Engineer: The target is a bacterial Nudix hydrolase domain-containing protein: MYTYKYPRPALTVDCAVFCKLDSKLYVLLIQRANAPFQDSWAFPGGFVDMDEDIEVAAYRELKEETGFVGFGLKQFKTYGAVNRDPRGRTVSVVYTGTIVSNELPIVKGDDDAKQAKWIDLEKIPDLAFDHDQIMADILKQL

The starting binder is an antibody Fv: VH: QVQLVQSGAEVKKPGASVKVSCKAFGYGSNEPRIHWVRQAPGQGLEWVGWIHALLDLINYAQKFQGRVTMTRDTSISTAYMELSRLRSDDTAVYYCARREKENPRVFIWGQGTMVTVSS VL: DIQMTQSPSSVSASVGDRVTIACRASESISNYLNWYQQRPGKAPQLLIYAASTLQSGVPSRFSGSGSGTDFTLTINSLQPEDFATYYCQQDDDLRLTFGGGTKLEIK

Here is the predicted structure of the unmutated complex.
């Protein structure tokens, strides 16, 4: 437990990872195991630990939730709308990366992610939090 | 807490077109995907398609391909479904529906719009 | 598309009866099945989602069971307000499909 003189927003990372395969674009998503947004799909991600650099957290969360060992993640944009996260005041730093492959890499969920899947962007489910907007913003710059 | 309010009933002649609107109100009303489902009198529920405004994706049921056009105006949180070359068997109540944001297993439905196609 | 087969198409029953409605999917949909109640002139009202989870405000006399391809809706001790049409709906993909409906009529 940490005690602060002044309130602090929480800091999270989210990883928007894409795979180009056979002229299609896939995105790596997890299905959330817990509230809020239980059973909704989301980018892999989570809270940054107190002793952890933000970029390290991005790679760590990606591996933990999906088993995918990402390369070349780049910081894309910070999302800090006041009500974006019902858990409390949360700011997220989004990292993104795209690979080109002749097959979809194998991924697997964990305790916090019921499933991890590469999803065809044409068949994208509704996303948790503000992740639909994040997706749209990233795709405009590809 | 989102509510979907649809446009009023319409009476059309065969061969005409109809455009039904669905406006979202309340917290999270800017959700990107709207489904359309119809129900002919005394019949079951039939999925027409969906539109995803943020990603510019559309998916129509095969039966309606070529006759249905779905659009959205996100500035007013409104989705539209237009059905052309109307036939008498297009007489139905047309519903819009979307997932509840925090519980995506749950669908929120509009009140329905009766479209009557008669000569 | 995933086909949903619902049976029976209609049931006549009396207040206080127990009624069971079946729904079968053409392929496994895990627990991605919803049940709706529809009164004439009204939009469908969600009763059960995730095969067995009651929606808020739904009386405990309604229950759902099953997973994979075979599902049931059970209504214990029918009440006058339960006479309506019931639909199952798969939610395993983005292309929604519904059962043909079961009309529950007063005997």
């Amino acid at each position: 437990m940490y005690t602060y003189k002044y309130p602090r927003p929480a800091l999270t990372v989210d990883c928007a990872v894409f795979c180009k395969l056979d002229s299609k674009l896939y995105v790596l998503l997890i299905q959330r195991a817990n509230a809020p947004f239980q059973d909704s799909w989301a980018f892999p991600g989570g809270f940054v630990d107190m002793d952890e650099d933000i970029e390290v957290a991005a790679y760590r969360e990606l591996k933990e939730e999906t088993g995918f060992v990402g390369f070349g993640l780049k910081q894309f944009k910070t999302y800090g709308a006041v009500n974006r996260d019902p858990r409390g005041r949360t700011v997220s730093v989004v990292y993104t990366g795209t690979i080109v492959s002749n097959e979809l890499p194998i991924v697997k969920g964990d305790d916090d992610a019921k499933q991890a899947k590469w999803i065809d962007l044409e068949k994208i489910p509704d996303l948790a939090f503000d992740h639909d907007q994040i997706m749209a913003d990233i795709l405009k710059q590809l | 807490q989102v509510q979907l309010v649809q446009s009023g009933a319409e009476v059309k002649k065969p061969g005409a077109s109809v455009k039904v609107s669905c406006k979202a109100f309340g917290y999270g009303s800017n959700e990107p995907r709207i489904h359309w489902v119809r129900q002919a009198p005394g019949q079951g529920l039939e999925w027409v398609g969906w539109i995803h405004a943020l990603l510019d994706l559309i998916n129509y049921a095969q039966k309606f391909q070529g006759r249905v056009t779905m659009t959205r105006d996100t500035s007013i949180s409104t989705a539209y479904m237009e059905l052309s070359r109307l036939r008498s068997d297009d007489t139905a109540v047309y519903y819009c529906a979307r997932r509840e944001k925090e519980n995506p297993r749950v669908f929120i439905w509009g009140q329905g719009t009766m479209v009557t196609v008669s000569s | 598309d995933i086909q949903m087969t619902q049976s029976p198409s209609s049931v006549s029953a009396s207040v206080g009866d127990r009624v069971t409605i079946a729904c079968r999917a053409s392929e496994s949909i895990s627990n991605y099945l919803n049940w709706y109640q529809q009164r004439p002139g009204k939009a469908p009202q969600l009763l059960i989602y995730a095969a067995s989870t009651l929606q808020s405000g739904v009386p405990s006399r309604f229950s759902g069971s099953g997973s994979g391809t075979d599902f049931t809706l059970t209504i214990n001790s029918l009440q006058p307000e339960d006479f309506a049409t019931y639909y199952c709906q798969q939610d395993d993909d983005l292309r929604l499909t519904f059962g043909g409906g079961t009309k529950l009529e007063i005997k």

How does it sit?

Analyst: Every structure and outcome here is predicted by a model, with nothing measured. Numbering is sequential along each chain; binder residues carry VH or VL, and unlabelled residues are the target's.

In CDR-H1, VH Arg33 forms a salt bridge with Asp126. In CDR-H2, VH Leu54 and VH Leu55 lie against the helix bearing Asp132 and Ala136. CDR-H3 reaches Phe37, Asp39, Ser40 and Pro86, while the light chain touches Gln31 and Lys123.

Engineer: Would VH P104V compromise the binder's hold?

Analyst: Unlikely; the predicted hold tightens, and this becomes the parent, the design that subsequent swaps build on. Valine rests against Asp39 and Ser40 just as proline does, so the contacts don't explain the gain. Replacing proline may let CDR-H3 settle differently.

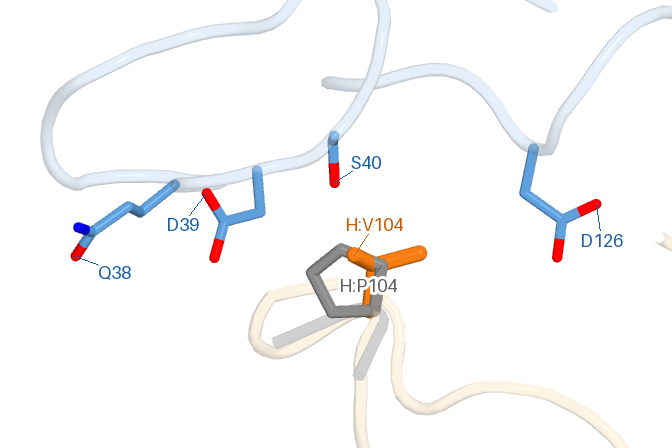
VH P104V near Gln38, Asp39, Ser40 and Asp126, with the old side chain gray, the new one orange and target residues blue. Each close-up shows one of several predicted models, with close polar atoms joined by dashes; the text follows the consensus of the predictions, so the two can differ.

Engineer: Is the binder worse than the parent after VL S30N?

Analyst: No, it is predicted to bind about the same, so the parent stays. Neither side chain at this CDR-L1 position makes lasting contact with the target.

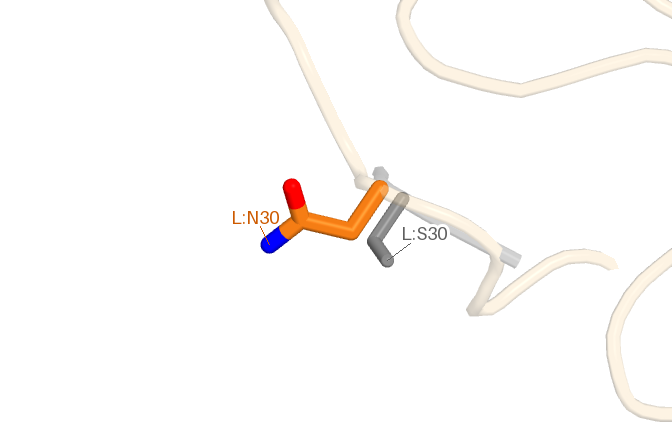
VL S30N, with no target residue near enough to draw.

Engineer: After VH E31K and VH R105H, does it bind more or less avidly?

Analyst: More avidly, the model suggests, and both are kept. VH Glu31 sits near the like charges of Asp126 and Asp132; lysine removes that mismatch and hydrogen-bonds to the Leu127 backbone. In CDR-H3, VH His105 trades a salt bridge with Asp39 for a hydrogen bond and packing, and removes a positive charge near Lys114. Less repulsion may outweigh losses elsewhere, including the VH His52 bond to Asp132, but this trial cannot divide the credit.

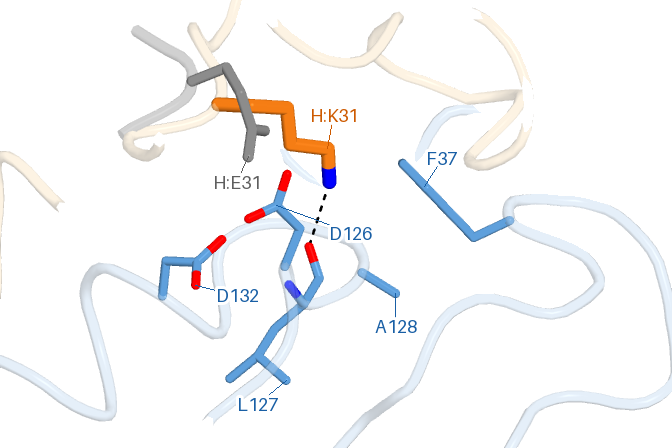
VH E31K beside target Asp126, Leu127 and Asp132.

Engineer: With VH K31H and VH R33K, does it become less sticky?

Analyst: Yes, less sticky in the prediction, so neither is kept. Both retain their bonds to the target backbone, but VH Lys33 lacks arginine's salt bridge to Asp126, and VH Glu102 comes away from Phe37 and Pro86. Either loss could matter.

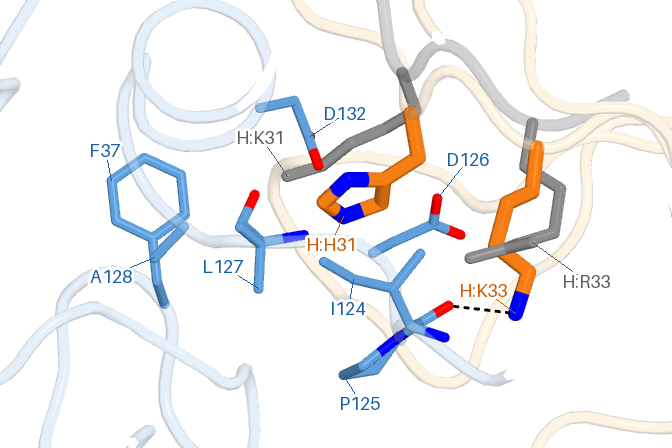
VH K31H and VH R33K near target Ile124, Asp126, Leu127 and Asp132.

Engineer: What do VH R99K and VH V104Q do to the strength of the complex?

Analyst: They are predicted to weaken it, and the parent stands. In CDR-H3, VH Arg99 packs against Asp126 and forms a salt bridge, whereas the shorter lysine only grazes it. VH Gln104 still meets Asp39 and Ser40. The missing bridge is a plausible cause, though neither swap is isolated.

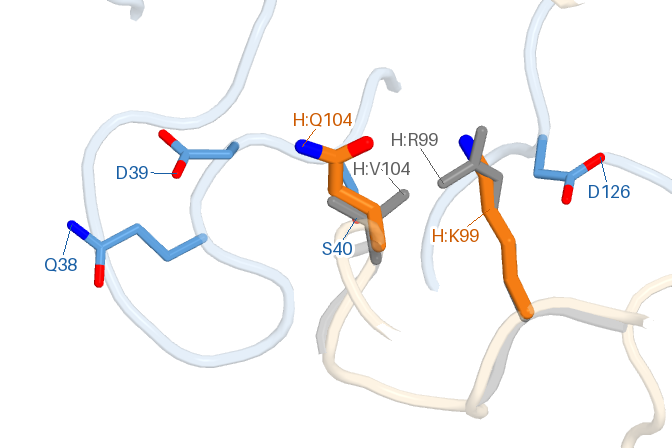
VH R99K and VH V104Q with target Asp39, Ser40 and Asp126.

Engineer: Estimate whether VH E102I improves, impairs or maintains binding.

Analyst: It severely impairs predicted binding and is dropped. This CDR-H3 glutamate lies against Phe37 and Pro86, which isoleucine hardly reaches. Those neighbours are hydrophobic, but a shorter, branched side chain apparently fits them poorly.

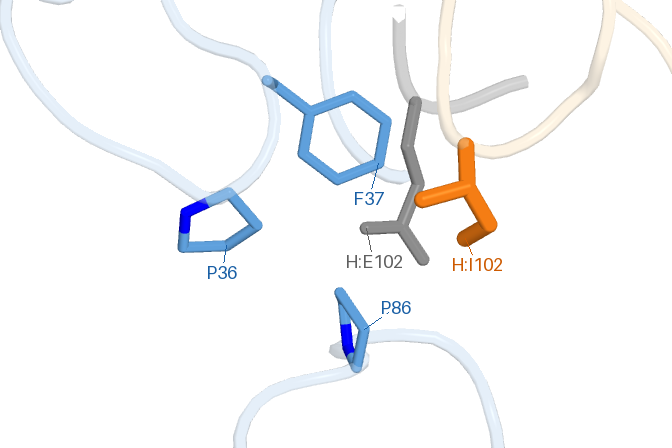
VH E102I beside target Pro36, Phe37 and Pro86.

Engineer: Would VL Y32F loosen the hold?

Analyst: Unlikely; the modelled hold is about the same, and the parent is unchanged. Removing the hydroxyl costs CDR-L1 a hydrogen bond to Gln31, which seems to contribute little.

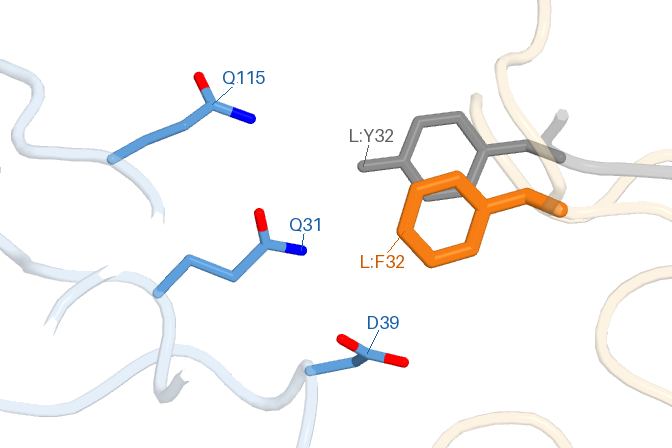
VL Y32F near target Gln31, Asp39 and Gln115.

Engineer: Is it a worse binder after VH E102L and VH H105K?

Analyst: Yes, it is expected to bind worse, so both are dropped. VH Leu102 keeps Pro86 but loses Phe37, and VH Lys105 touches Asp39 without histidine's hydrogen bond. A new salt bridge from VH Lys31 to Asp132 apparently cannot compensate.

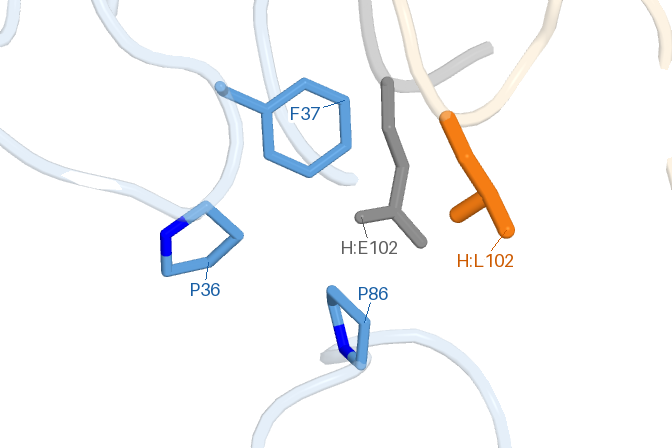
VH E102L with target Pro36, Phe37 and Pro86.

Engineer: After VH K31V, is binding more or less avid?

Analyst: Apparently neither; computed binding is about level, and lysine stays. Valine gives up the Leu127 backbone bond, while VH His52 and VH Lys101 regain hydrogen bonds to the target. A positive charge here seems dispensable in this parent.

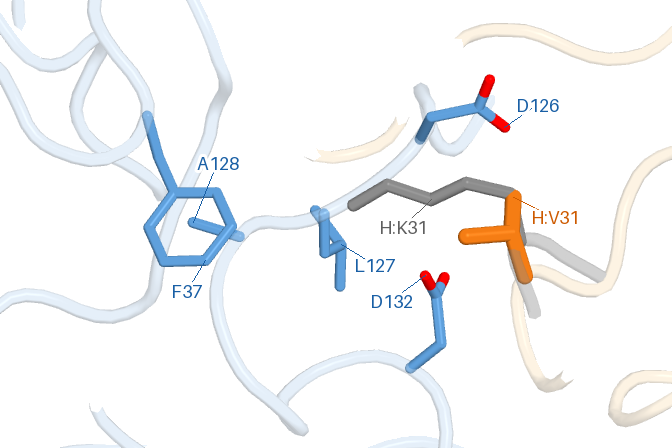
VH K31V near target Asp126, Leu127 and Asp132.

Engineer: Does the variant with VH H105R and VH V106I become less sticky?

Analyst: Yes, far less sticky by prediction, and it is set aside. Arginine restores the salt bridge to Asp39, but packing on that aspartate is lost at both VH 104 and VH 105. Close fit may matter more than charge pairing there. VH 106 has no stable contact either way, though isoleucine could affect the loop indirectly.

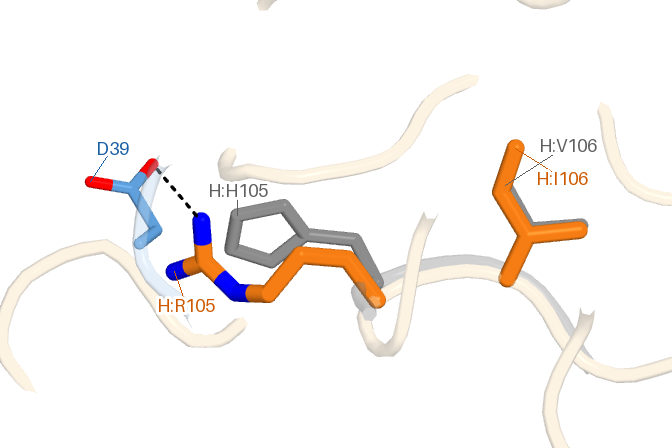
VH H105R and VH V106I with target Asp39.

Engineer: What do VH L55W and VH E102K do to the complex?

Analyst: They greatly weaken it in the model; neither is kept. Tryptophan adds Ile124 and Leu139 to leucine's contacts, but VH Lys102 leaves Phe37 and Pro86, and VH Arg99 loses its bridge to Asp126. Those losses may dominate, and tryptophan's own effect is unknown.

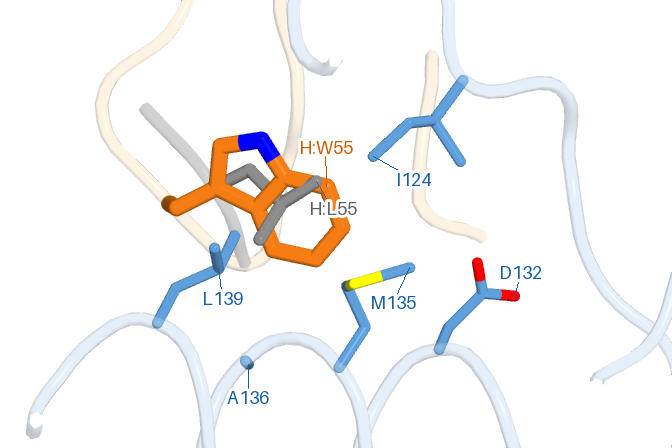
VH L55W among target Ile124, Met135, Ala136 and Leu139.

Engineer: Estimate whether VH E100N with VL Y32F improves, impairs or maintains binding.

Analyst: The pair improves predicted binding and becomes the parent. VL Y32F alone is neutral, which points to VH E100N, by itself or in combination. Neither residue at VH 100 steadily touches the target, yet VH Lys31 gains a salt bridge to Asp132 and a bond to the Phe129 backbone, and VH Arg33 adds a backbone bond to Asp126. Removing a negative charge from CDR-H3 may help the binder settle on this acidic surface.

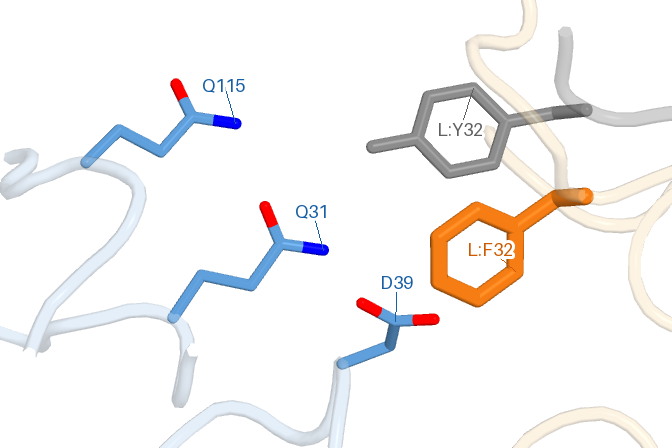
VL Y32F beside target Gln31, Asp39 and Gln115.

Engineer: Would VH Y27F with VL F32D compromise the hold?

Analyst: Yes, badly, according to the prediction, so the parent stays. Faint contacts vanish at both sites: CDR-H1 with Asn83, and CDR-L1 with Gln31 and Asp39. The VH Arg99 bridge to Asp126 also goes. A new carboxylate near Asp39 may be unfavourable, but the swaps aren't separated.

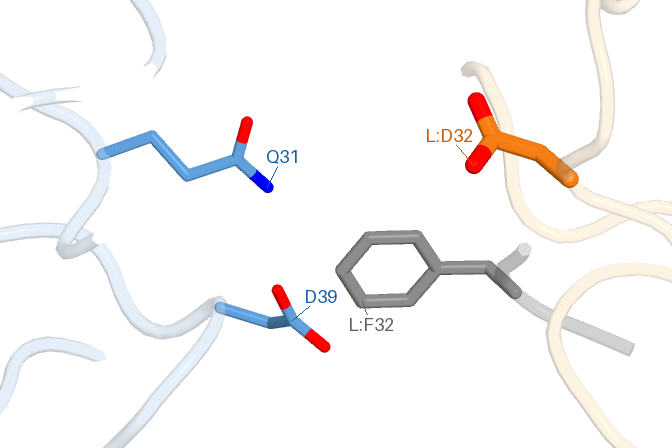
VL F32D near target Gln31 and Asp39.

Engineer: Is it worse than the parent after VH K31E and VH H105R?

Analyst: Yes, its computed binding is far worse, and both are rejected. VH Glu31 forfeits lysine's backbone bonds and salt bridge while facing Asp126 and Asp132. VH Arg105 pairs with Asp39 but sits near Lys114. Both sites probably suffer repulsion.

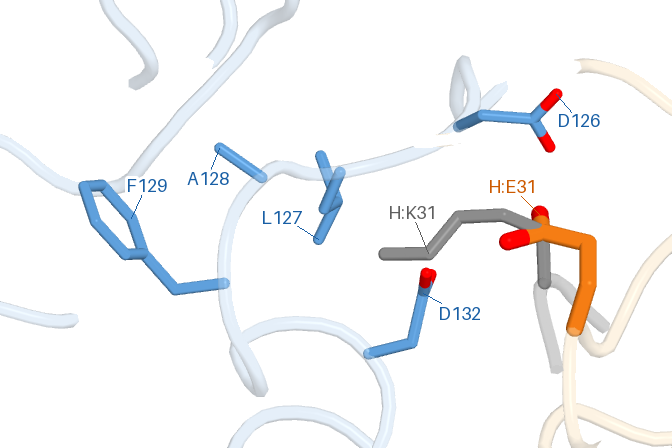
VH K31E with target Asp126, Leu127, Phe129 and Asp132.

Engineer: After VH R99N and VL N31Y, does it bind more or less avidly?

Analyst: Much less avidly, the model suggests, so neither carries forward. In CDR-L1, tyrosine keeps the hydrogen bond to Asp39, packs against it and adds a bond to Lys114. The short, neutral VH Asn99, however, only brushes Asp126. Losing that salt bridge again accompanies a decline, though tyrosine could share the blame.

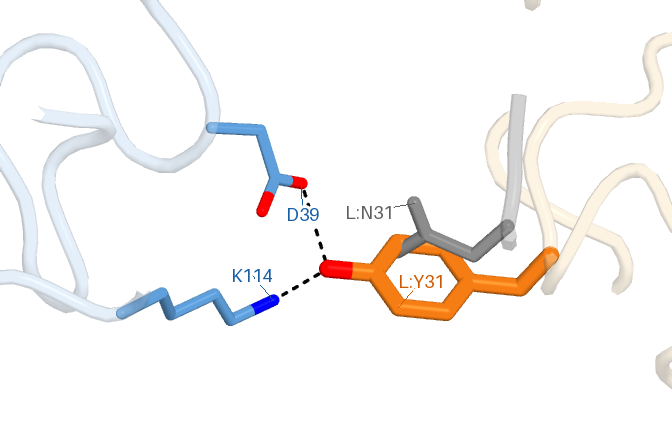
VL N31Y beside target Asp39 and Lys114.

Engineer: With VH K31E alone, does it become less sticky?

Analyst: Yes, it is predicted to be less sticky, and lysine is retained. The bonds to Leu127 and Phe129 pass to VH Lys101, but like charges replace the salt bridge at Asp132. Since valine is tolerated in an earlier parent, negative charge looks like the main problem. The drop is smaller than with VH H105R included, suggesting that arginine has its own cost.

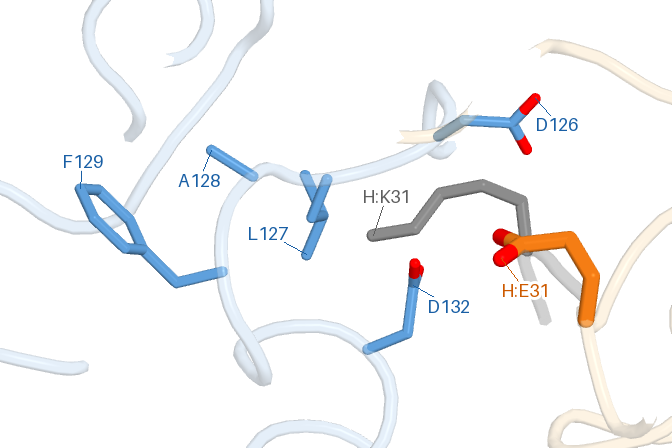
VH K31E near target Asp126, Leu127, Phe129 and Asp132.

Engineer: Which design comes out best overall?

Analyst: The one carrying VH E31K, VH E100N, VH P104V, VH R105H and VL Y32F. It is predicted to bind far better than the start, with a confidently modelled interface: VH: QVQLVQSGAEVKKPGASVKVSCKAFGYGSNKPRIHWVRQAPGQGLEWVGWIHALLDLINYAQKFQGRVTMTRDTSISTAYMELSRLRSDDTAVYYCARRNKENVHVFIWGQGTMVTVSS VL: DIQMTQSPSSVSASVGDRVTIACRASESISNFLNWYQQRPGKAPQLLIYAASTLQSGVPSRFSGSGSGTDFTLTINSLQPEDFATYYCQQDDDLRLTFGGGTKLEIK

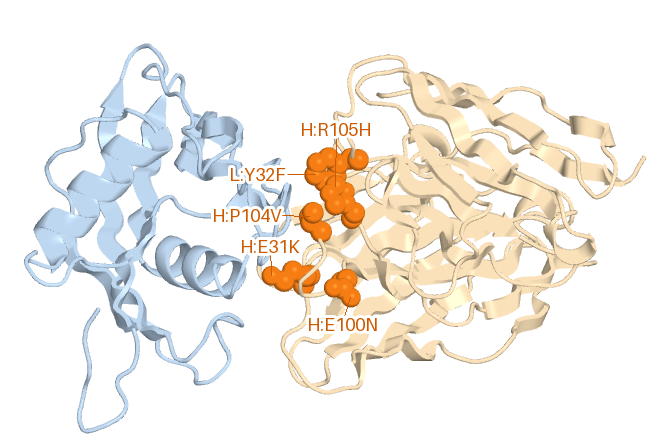
The final complex, with the target pale blue, the binder pale orange and side chains that differ from the start as orange spheres.

Engineer: What does this target want from a binder?

Analyst: The predictions favour arginines at VH 33 and VH 99 pairing with Asp126, although both are only replaced alongside other swaps. VH 31 suits lysine, reaching Asp132 and the nearby backbone, while valine also appears tolerable. CDR-H2 leucines cover the helix. CDR-H3 does best with neutral asparagine at VH 100, glutamate at VH 102 against Phe37 and Pro86, and valine at VH 104 and histidine at VH 105 against Asp39.

They disfavour glutamate at VH 31, isoleucine at VH 102, arginine at VH 105 and, less certainly, aspartate at VL 32. Extra aromatic contacts elsewhere do not appear to rescue a design that loses a salt bridge to Asp126.